Substitutions in a minibinder against a Zymoseptoria tritici cyanovirin-N domain-containing protein

The target is a cyanovirin-N domain-containing protein from Zymoseptoria tritici.

Target sequence: MAPIFTYAVAALAFAQSAYAVVYAARCKFGNPLVQNNRITRAVCDLTNEHTTKDGSWHYVEVDNECKYLAGDNPRDQPGWAVFVKYCTYYKGVPDA

Starting binder sequence: SSEEEKEVEKVIEKLMQLILELVDSGLSKEEIRKEFYKRQEEIISESNVSPKRLKKIVEIMKVILEIYLENQ

In silico complex, binder last:
């Protein structure tokens, strides 16, 4: 019965390609553009509260980075659109 | 759920709009804080979002308010 191997391989492939890479998002301001840590933290926290997944977006104080998991393109993660929305409320430039 | 995420978005939008209105109002910082705390209670009372999530959102929005007030 070939189906067991077939569906197991498909399931592993989807799991492996889902959210495997750690990225950092930031909200930048000024000329030249520089990250504002307090605003990036606030936007990160709002993004995390907007999503249904606990801790999927979280601010790392040591690095001043809003860390999240995504696949090969950091901007295809659904939370990226949320981060963009909140960062632009502050008139910031979102970057990941 | 997708529906709760939309409700969360509405609450955040209302709270952000409130902050922007108040910081542009000409009120003193203390008056702005008092008015924010009063009006955020009204926004929250109308929401279907769980109380635990609302509490976290409000705490984040208080930080945002203070950042705006520091920049005045």
């Amino acid at each position: 019965m070939a189906p067991i191997f077939t569906y197991a391989v498909a399931a592993l492939a989807f799991a492996q390609s889902a959210y495997a890479v750690v990225y950092a998002a930031r909200c930048k301001f000024g000329n030249p553009l520089v990250q504002n840590n307090r605003i990036t933290r606030a936007v990160c926290d709002l993004t995390n509260e907007h999503t249904t997944k606990d801790g999927s977006w979280h601010y790392v104080e040591v690095d001043n980075e809003c860390k999240y998991l995504a696949g090969d393109n950091p901007r295809d993660q659904p939370g990226w659109a949320v981060f963009v929305k909140y960062c632009t409320y502050y008139k910031g430039v979102p970057d990941a | 759920s997708s529906e709760e995420e939309k409700e969360v978005e509405k609450v955040i939008e209302k709270l952000m709009q409130l902050i922007l209105e108040l910081v542009d109002s000409g009120l003193s910082k203390e008056e702005i804080r008092k008015e924010f705390y009063k009006r955020q209670e009204e926004i929250i009372s109308e929401s279907n979002v769980s109380p635990k999530r609302l509490k976290k959102i409000v705490e984040i929005m208080k930080v945002i308010l203070e950042i705006y007030l520091e920049n005045q």

Nothing here was measured in a laboratory; all structures and outcomes are computed predictions.

Variant 1 makes the substitution I19V in the binder's first helix, where I19 has no steady contact with the target. Incorporating I19V is predicted to boost affinity, and the variant becomes the incumbent. V19 only grazes target Y90, but the backbone of binder M16 gains a hydrogen bond to that tyrosine and binder Y68 meets target I39, while binder E13 loses its hydrogen bond to target Y89. The smaller side chain may act indirectly, letting its neighbors settle differently.

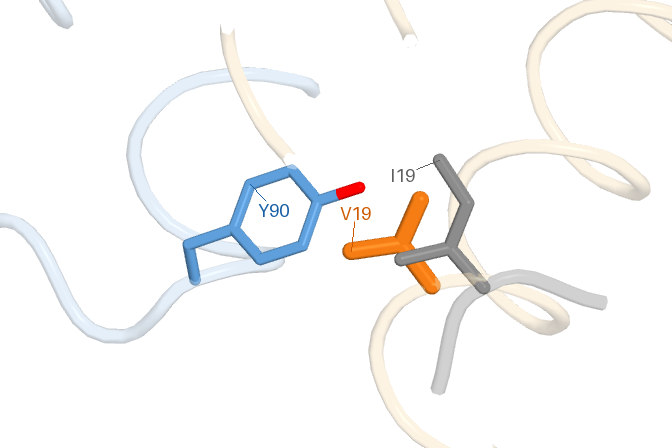
I19V near target Y90, with the old side chain gray, the new one orange and target residues blue. Here and below, any dashes link polar atoms that lie close in one sampled model; the text counts only contacts that most of the models share.

Variant 2 introduces I57V in the third helix, where I57 rests against target E49. Placed in the incumbent, it shifts predicted binding very unfavorably. The model finds no reliable complex, and the loss of a single methyl group at this contact does not readily explain so large an effect.

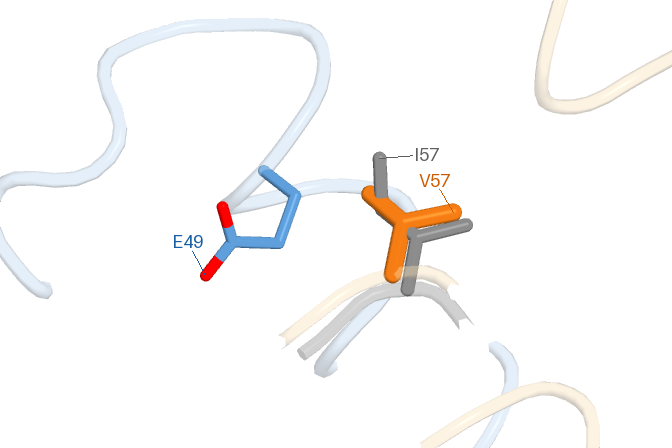
I57V with target E49.

Variant 3 pairs E5Y with L20F in the first helix. E5 brushes target H50 and T51, and L20 lies against target Y89 and Y90. The pair greatly weakens predicted affinity, leaving the binder's placement uncertain. Either aromatic ring could be too bulky for its site, but their effects cannot be separated.

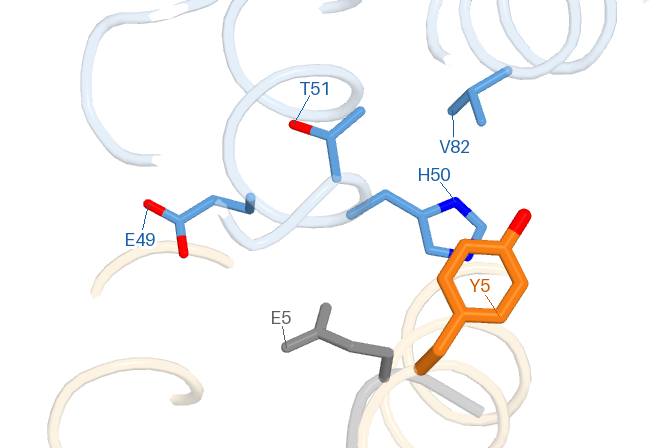
E5Y with target E49, H50, T51 and V82.

Variant 4 carries E5Q alone, removing the charge beside target H50 and T51. It is thought to leave the binder less able to bind. Q5 lightly touches target E49 through T52, and a hydrogen bond from binder Y68 to the target Y90 backbone appears as the M16 bond to Y90 disappears. Glutamine and glutamate are similar in size, which suggests that the negative charge is useful here.

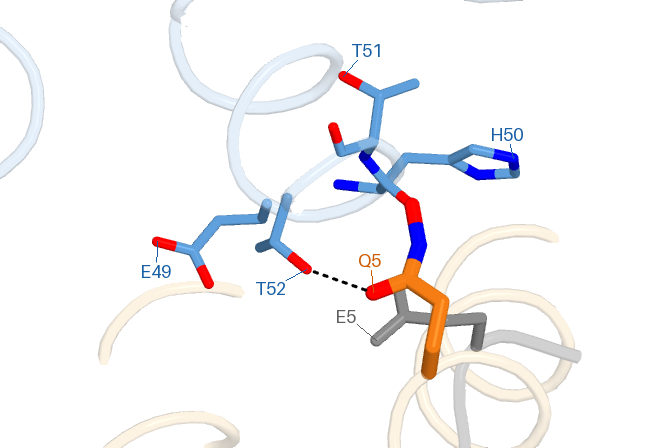
E5Q with target E49, H50, T51 and T52.

Variant 5 introduces E9Y at a first-helix glutamate that lies against target H50 and forms a salt bridge with target K85. Against the incumbent, it is predicted to make a far poorer binder. No dependable binding mode emerges, plausibly because tyrosine cannot supply the charge that pairs with the lysine.

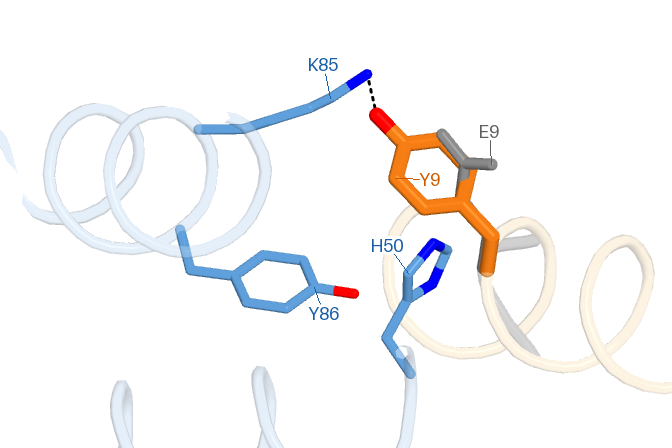
E9Y with target H50, K85 and Y86.

Variant 6 places I12R one turn further along, where isoleucine nestles against target L46 and Y86. The variant is expected to bind much more weakly than the incumbent, and its docking is unresolved. Burying a long, charged side chain in this hydrophobic patch is probably costly.

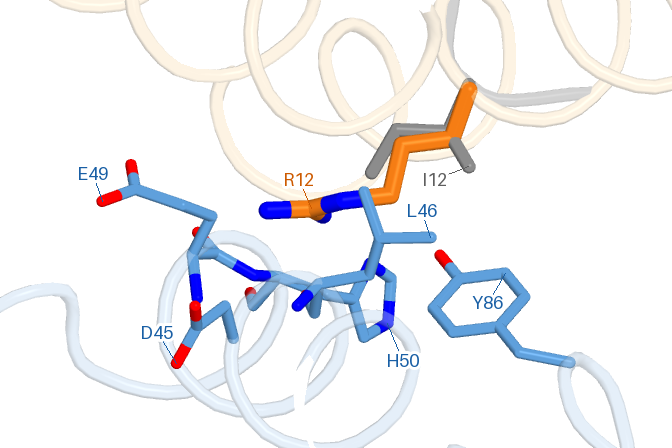
I12R, overlaid on the earlier design's pose, with target D45, L46, E49, H50 and Y86.

Variant 7 combines M16L and Y68F. M16 contacts target Y86, Y89 and Y90, with its backbone hydrogen-bonded to Y90, while Y68 in the third helix contacts target I39 and Y90. Incorporating both is predicted to reduce affinity sharply. The complex is no longer well defined; leucine's branching or the missing tyrosine hydroxyl could be responsible.

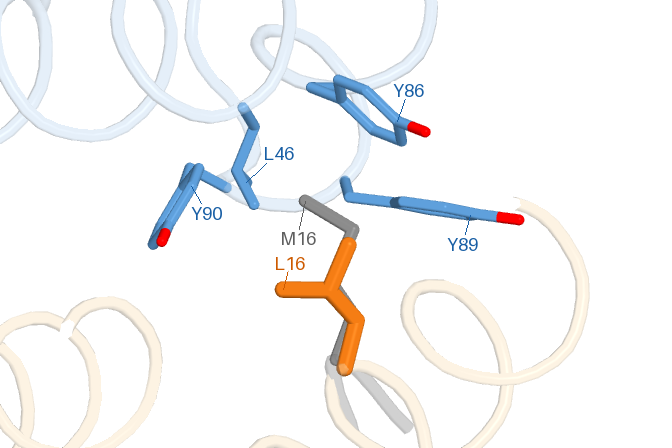
M16L with target L46, Y86, Y89 and Y90.

Variant 8 joins E9R to K56R. E9 touches target H50 and pairs with target K85, and K56 in the third helix lies along target E49 in a salt bridge. Together the substitutions shift computed binding strongly for the worse, with no credible arrangement of the two chains. Reversing the charge opposite K85 is the likelier cause, given the result for E9Y, although K56R is not tested alone.

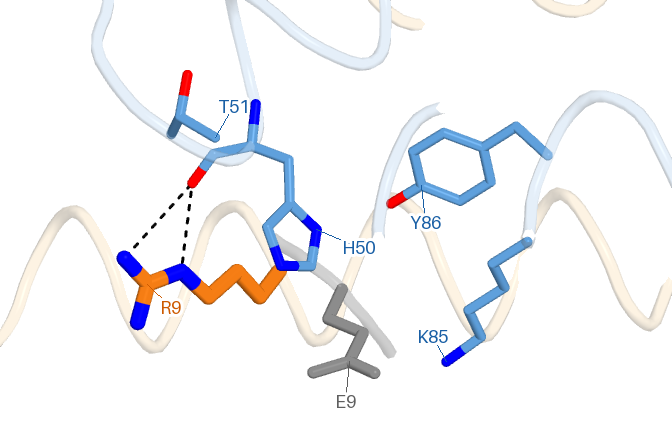
E9R with target H50, T51, K85 and Y86.

Variant 9 makes I12L and K56H, altering the hydrophobic contact with target L46 and Y86 and the salt bridge to target E49. Predicted affinity falls steeply, and the model cannot place the binder with confidence. Leucine changes the side chain's shape, and histidine is shorter than lysine and mostly uncharged, so either may contribute.

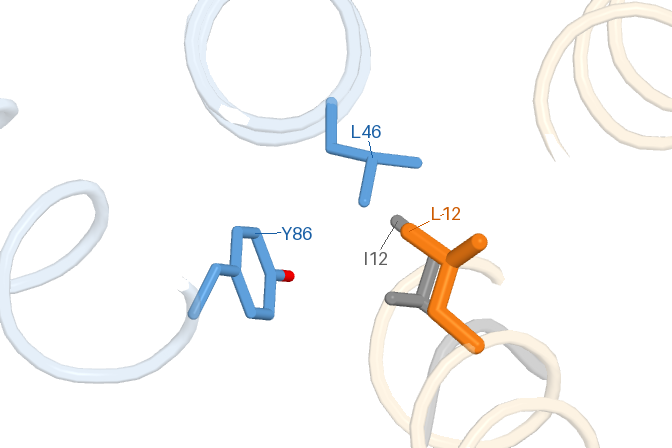
I12L, overlaid on the earlier design's pose, with target L46 and Y86.

Variant 10 introduces Y68H at the tyrosine that contacts target I39 and Y90. It is thought to leave the binder much less able to bind. No settled pose is found, perhaps because the smaller, more polar ring covers these hydrophobic neighbors poorly.

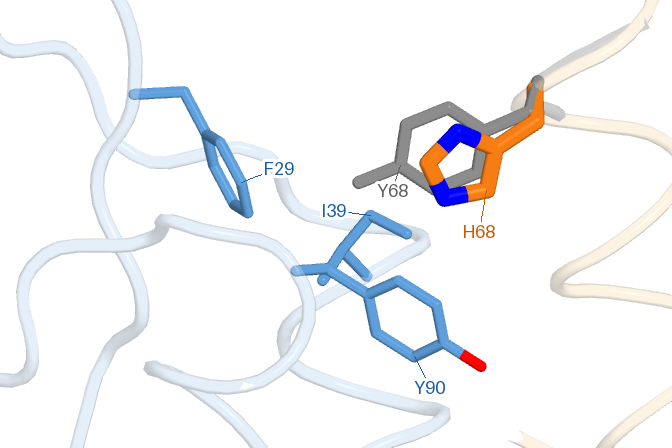
Y68H, overlaid on the earlier design's pose, with target F29, I39 and Y90.

Variant 11 combines L20M, at the contact with target Y89 and Y90, and I57V, beside target E49. Against the incumbent, the pair is predicted to give a far poorer binder, without a trustworthy interface. I57V did the same alone, so this result says little about methionine.

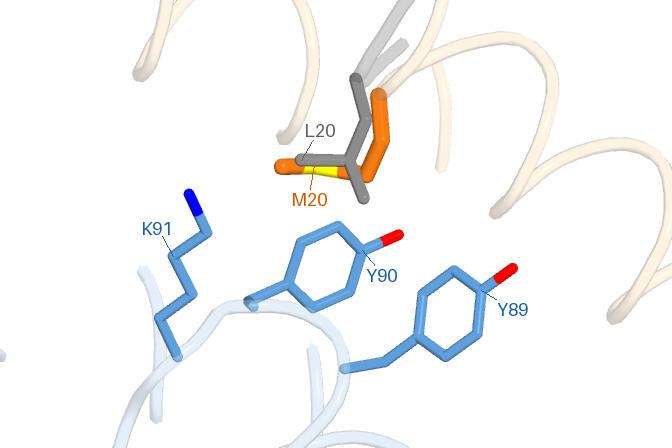
L20M with target Y89, Y90 and K91.

Variant 12 carries E5L and M16F, replacing the acid near target H50 and T51 and the methionine among target Y86, Y89 and Y90. It is modelled as a much weaker binder than the incumbent, and its orientation on the target is unclear. Both the lost charge and a rigid ring crowding the tyrosines are plausible causes.

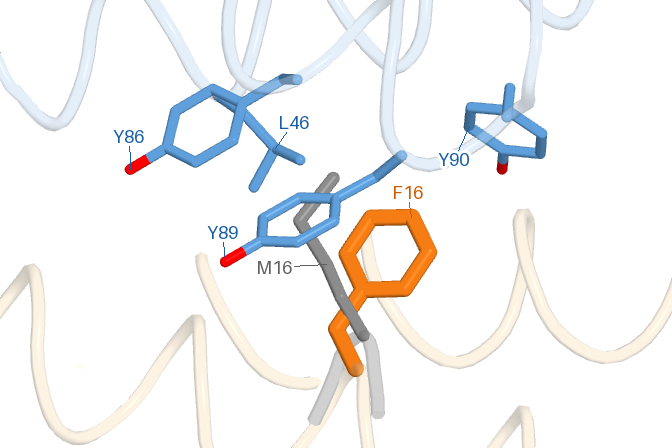
M16F with target L46, Y86, Y89 and Y90.

Variant 13 isolates L20M, at the leucine against target Y89 and Y90. Incorporating it is expected to reduce affinity. M20 keeps both contacts and binder Y68 gains a hydrogen bond to the target Y90 backbone, but binder M16 loses its bond to Y90 and binder I57 leaves target E49. Compact leucine may fit the rings better than flexible methionine. The loss is milder than in variant 11, pointing to I57V as the main liability there.

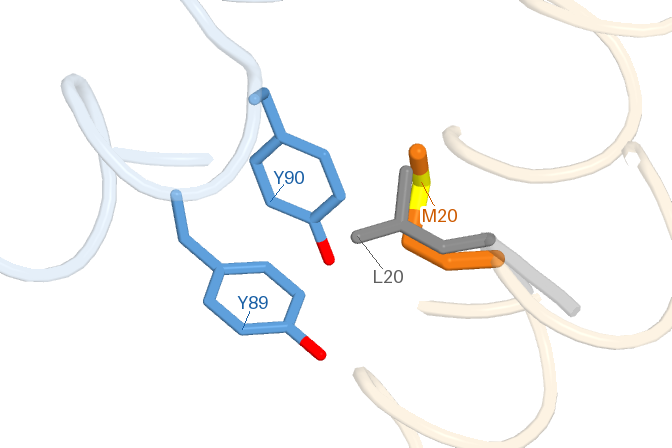
L20M with target Y89 and Y90.

Variant 14 introduces I67V in the third helix, where I67 sits against target R38 and I39. Placed in the incumbent, it shifts predicted binding very favorably and is carried forward with I19V. V67 keeps both partners, while binder V23 reaches target Y90 and binder I64 reaches target I39. Binder M16 loses both its packing and its hydrogen bond with Y90, and binder I57 parts from target E49, so these contacts appear dispensable. The shorter side chain may let this end of the binder seat more closely.

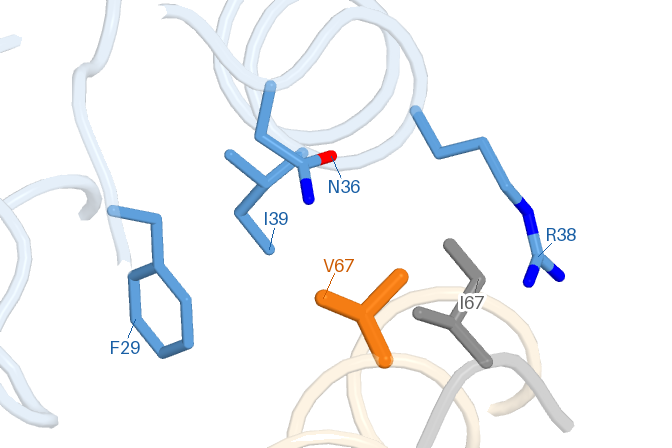
I67V with target F29, N36, R38 and I39.

Variant 15 makes R53F in the third helix, where binder R53 forms a salt bridge with target E49 and a hydrogen bond to its backbone. The substitution severely weakens predicted affinity, and no convincing complex remains. Phenylalanine can make neither interaction, which probably accounts for the loss.

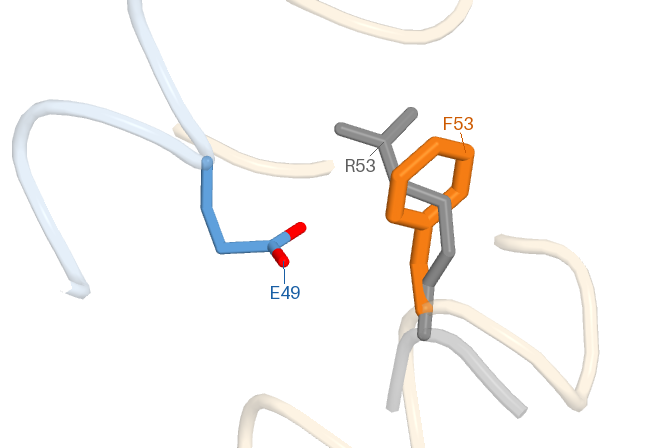
R53F, overlaid on the earlier design's pose, with target E49.

Variant 16 introduces M16R at a methionine that now rests on target Y89. It is thought to leave the binder far less able to bind, with no well-supported pose. As at position 12, a charge is likely unwelcome on this hydrophobic face of the first helix.

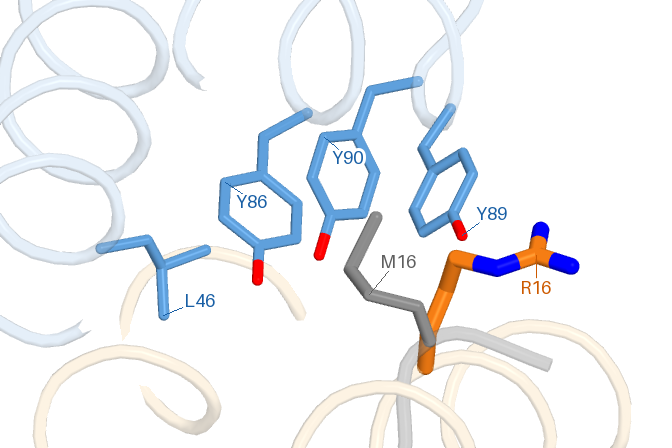
M16R with target L46, Y86, Y89 and Y90.

Variant 17 pairs E5D with I60A. E5 now touches target T52, and I60 in the third helix contacts target A42, D45 and L46. Against the incumbent, the pair is predicted to give a better binder, and both substitutions are retained. D5 forms a salt bridge with target K53, and A60 keeps A42 and L46 while releasing D45. Binder V8, I57 and V63 gain contacts with target E49, L46 and A42, respectively. The new charge pair or a closer approach of the helices could explain the gain, but neither substitution is isolated.

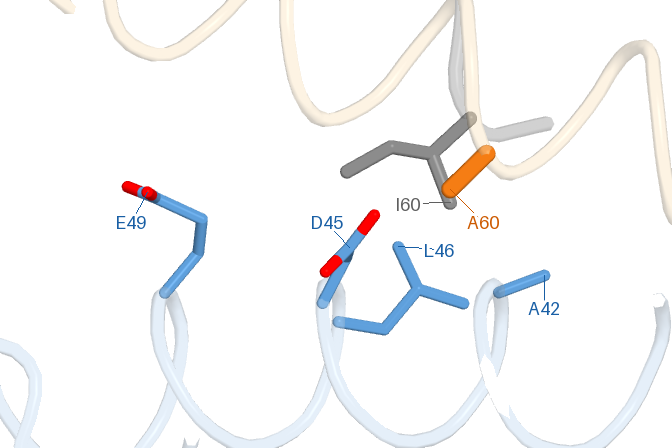
I60A with target A42, D45, L46 and E49.

The best design overall is variant 17, which carries E5D, I19V, I60A and I67V. It is predicted to bind far better than the starting design, through a confidently modelled interface.

Final binder sequence: SSEEDKEVEKVIEKLMQLVLELVDSGLSKEEIRKEFYKRQEEIISESNVSPKRLKKIVEAMKVILEVYLENQ

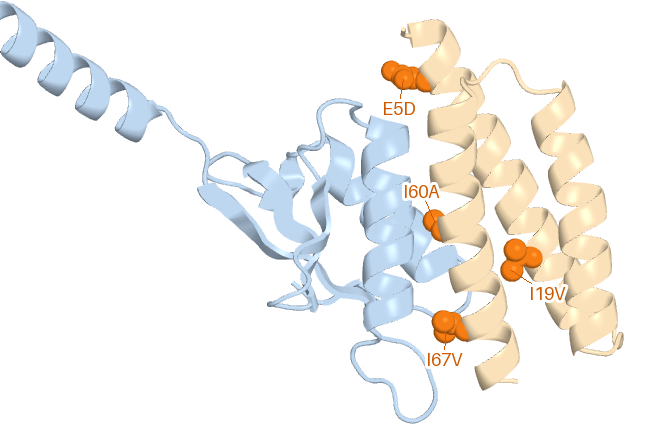
The whole final complex, with the target pale blue, the binder pale orange and side chains that differ from the start as orange spheres.

Against this target, the predictions favor a hydrophobic face spanning the binder's first and third helices. Binder I12, M16 and L20 cover target L46, Y86, Y89 and Y90, binder I57 meets target L46 and E49, and the large ring of binder Y68 meets target F29, I39 and Y90. Smaller side chains are favored at binder positions 19 and 67, where valine outperforms isoleucine, and possibly at 60, where alanine faces target A42 and L46.

Around this core, the predictions favor complementary charges: acids at binder positions 5 and 9 for target K53 and K85, and binder R53 and K56 for target E49, although the evidence for K56 comes only from paired substitutions. Binder E13 and E70 also pair with target K85 and R38, but were never varied. The changes to avoid are removing the charge at binder positions 5, 9 or 53, placing arginine at 12 or 16, shortening I57, and putting methionine at 20 or histidine at 68.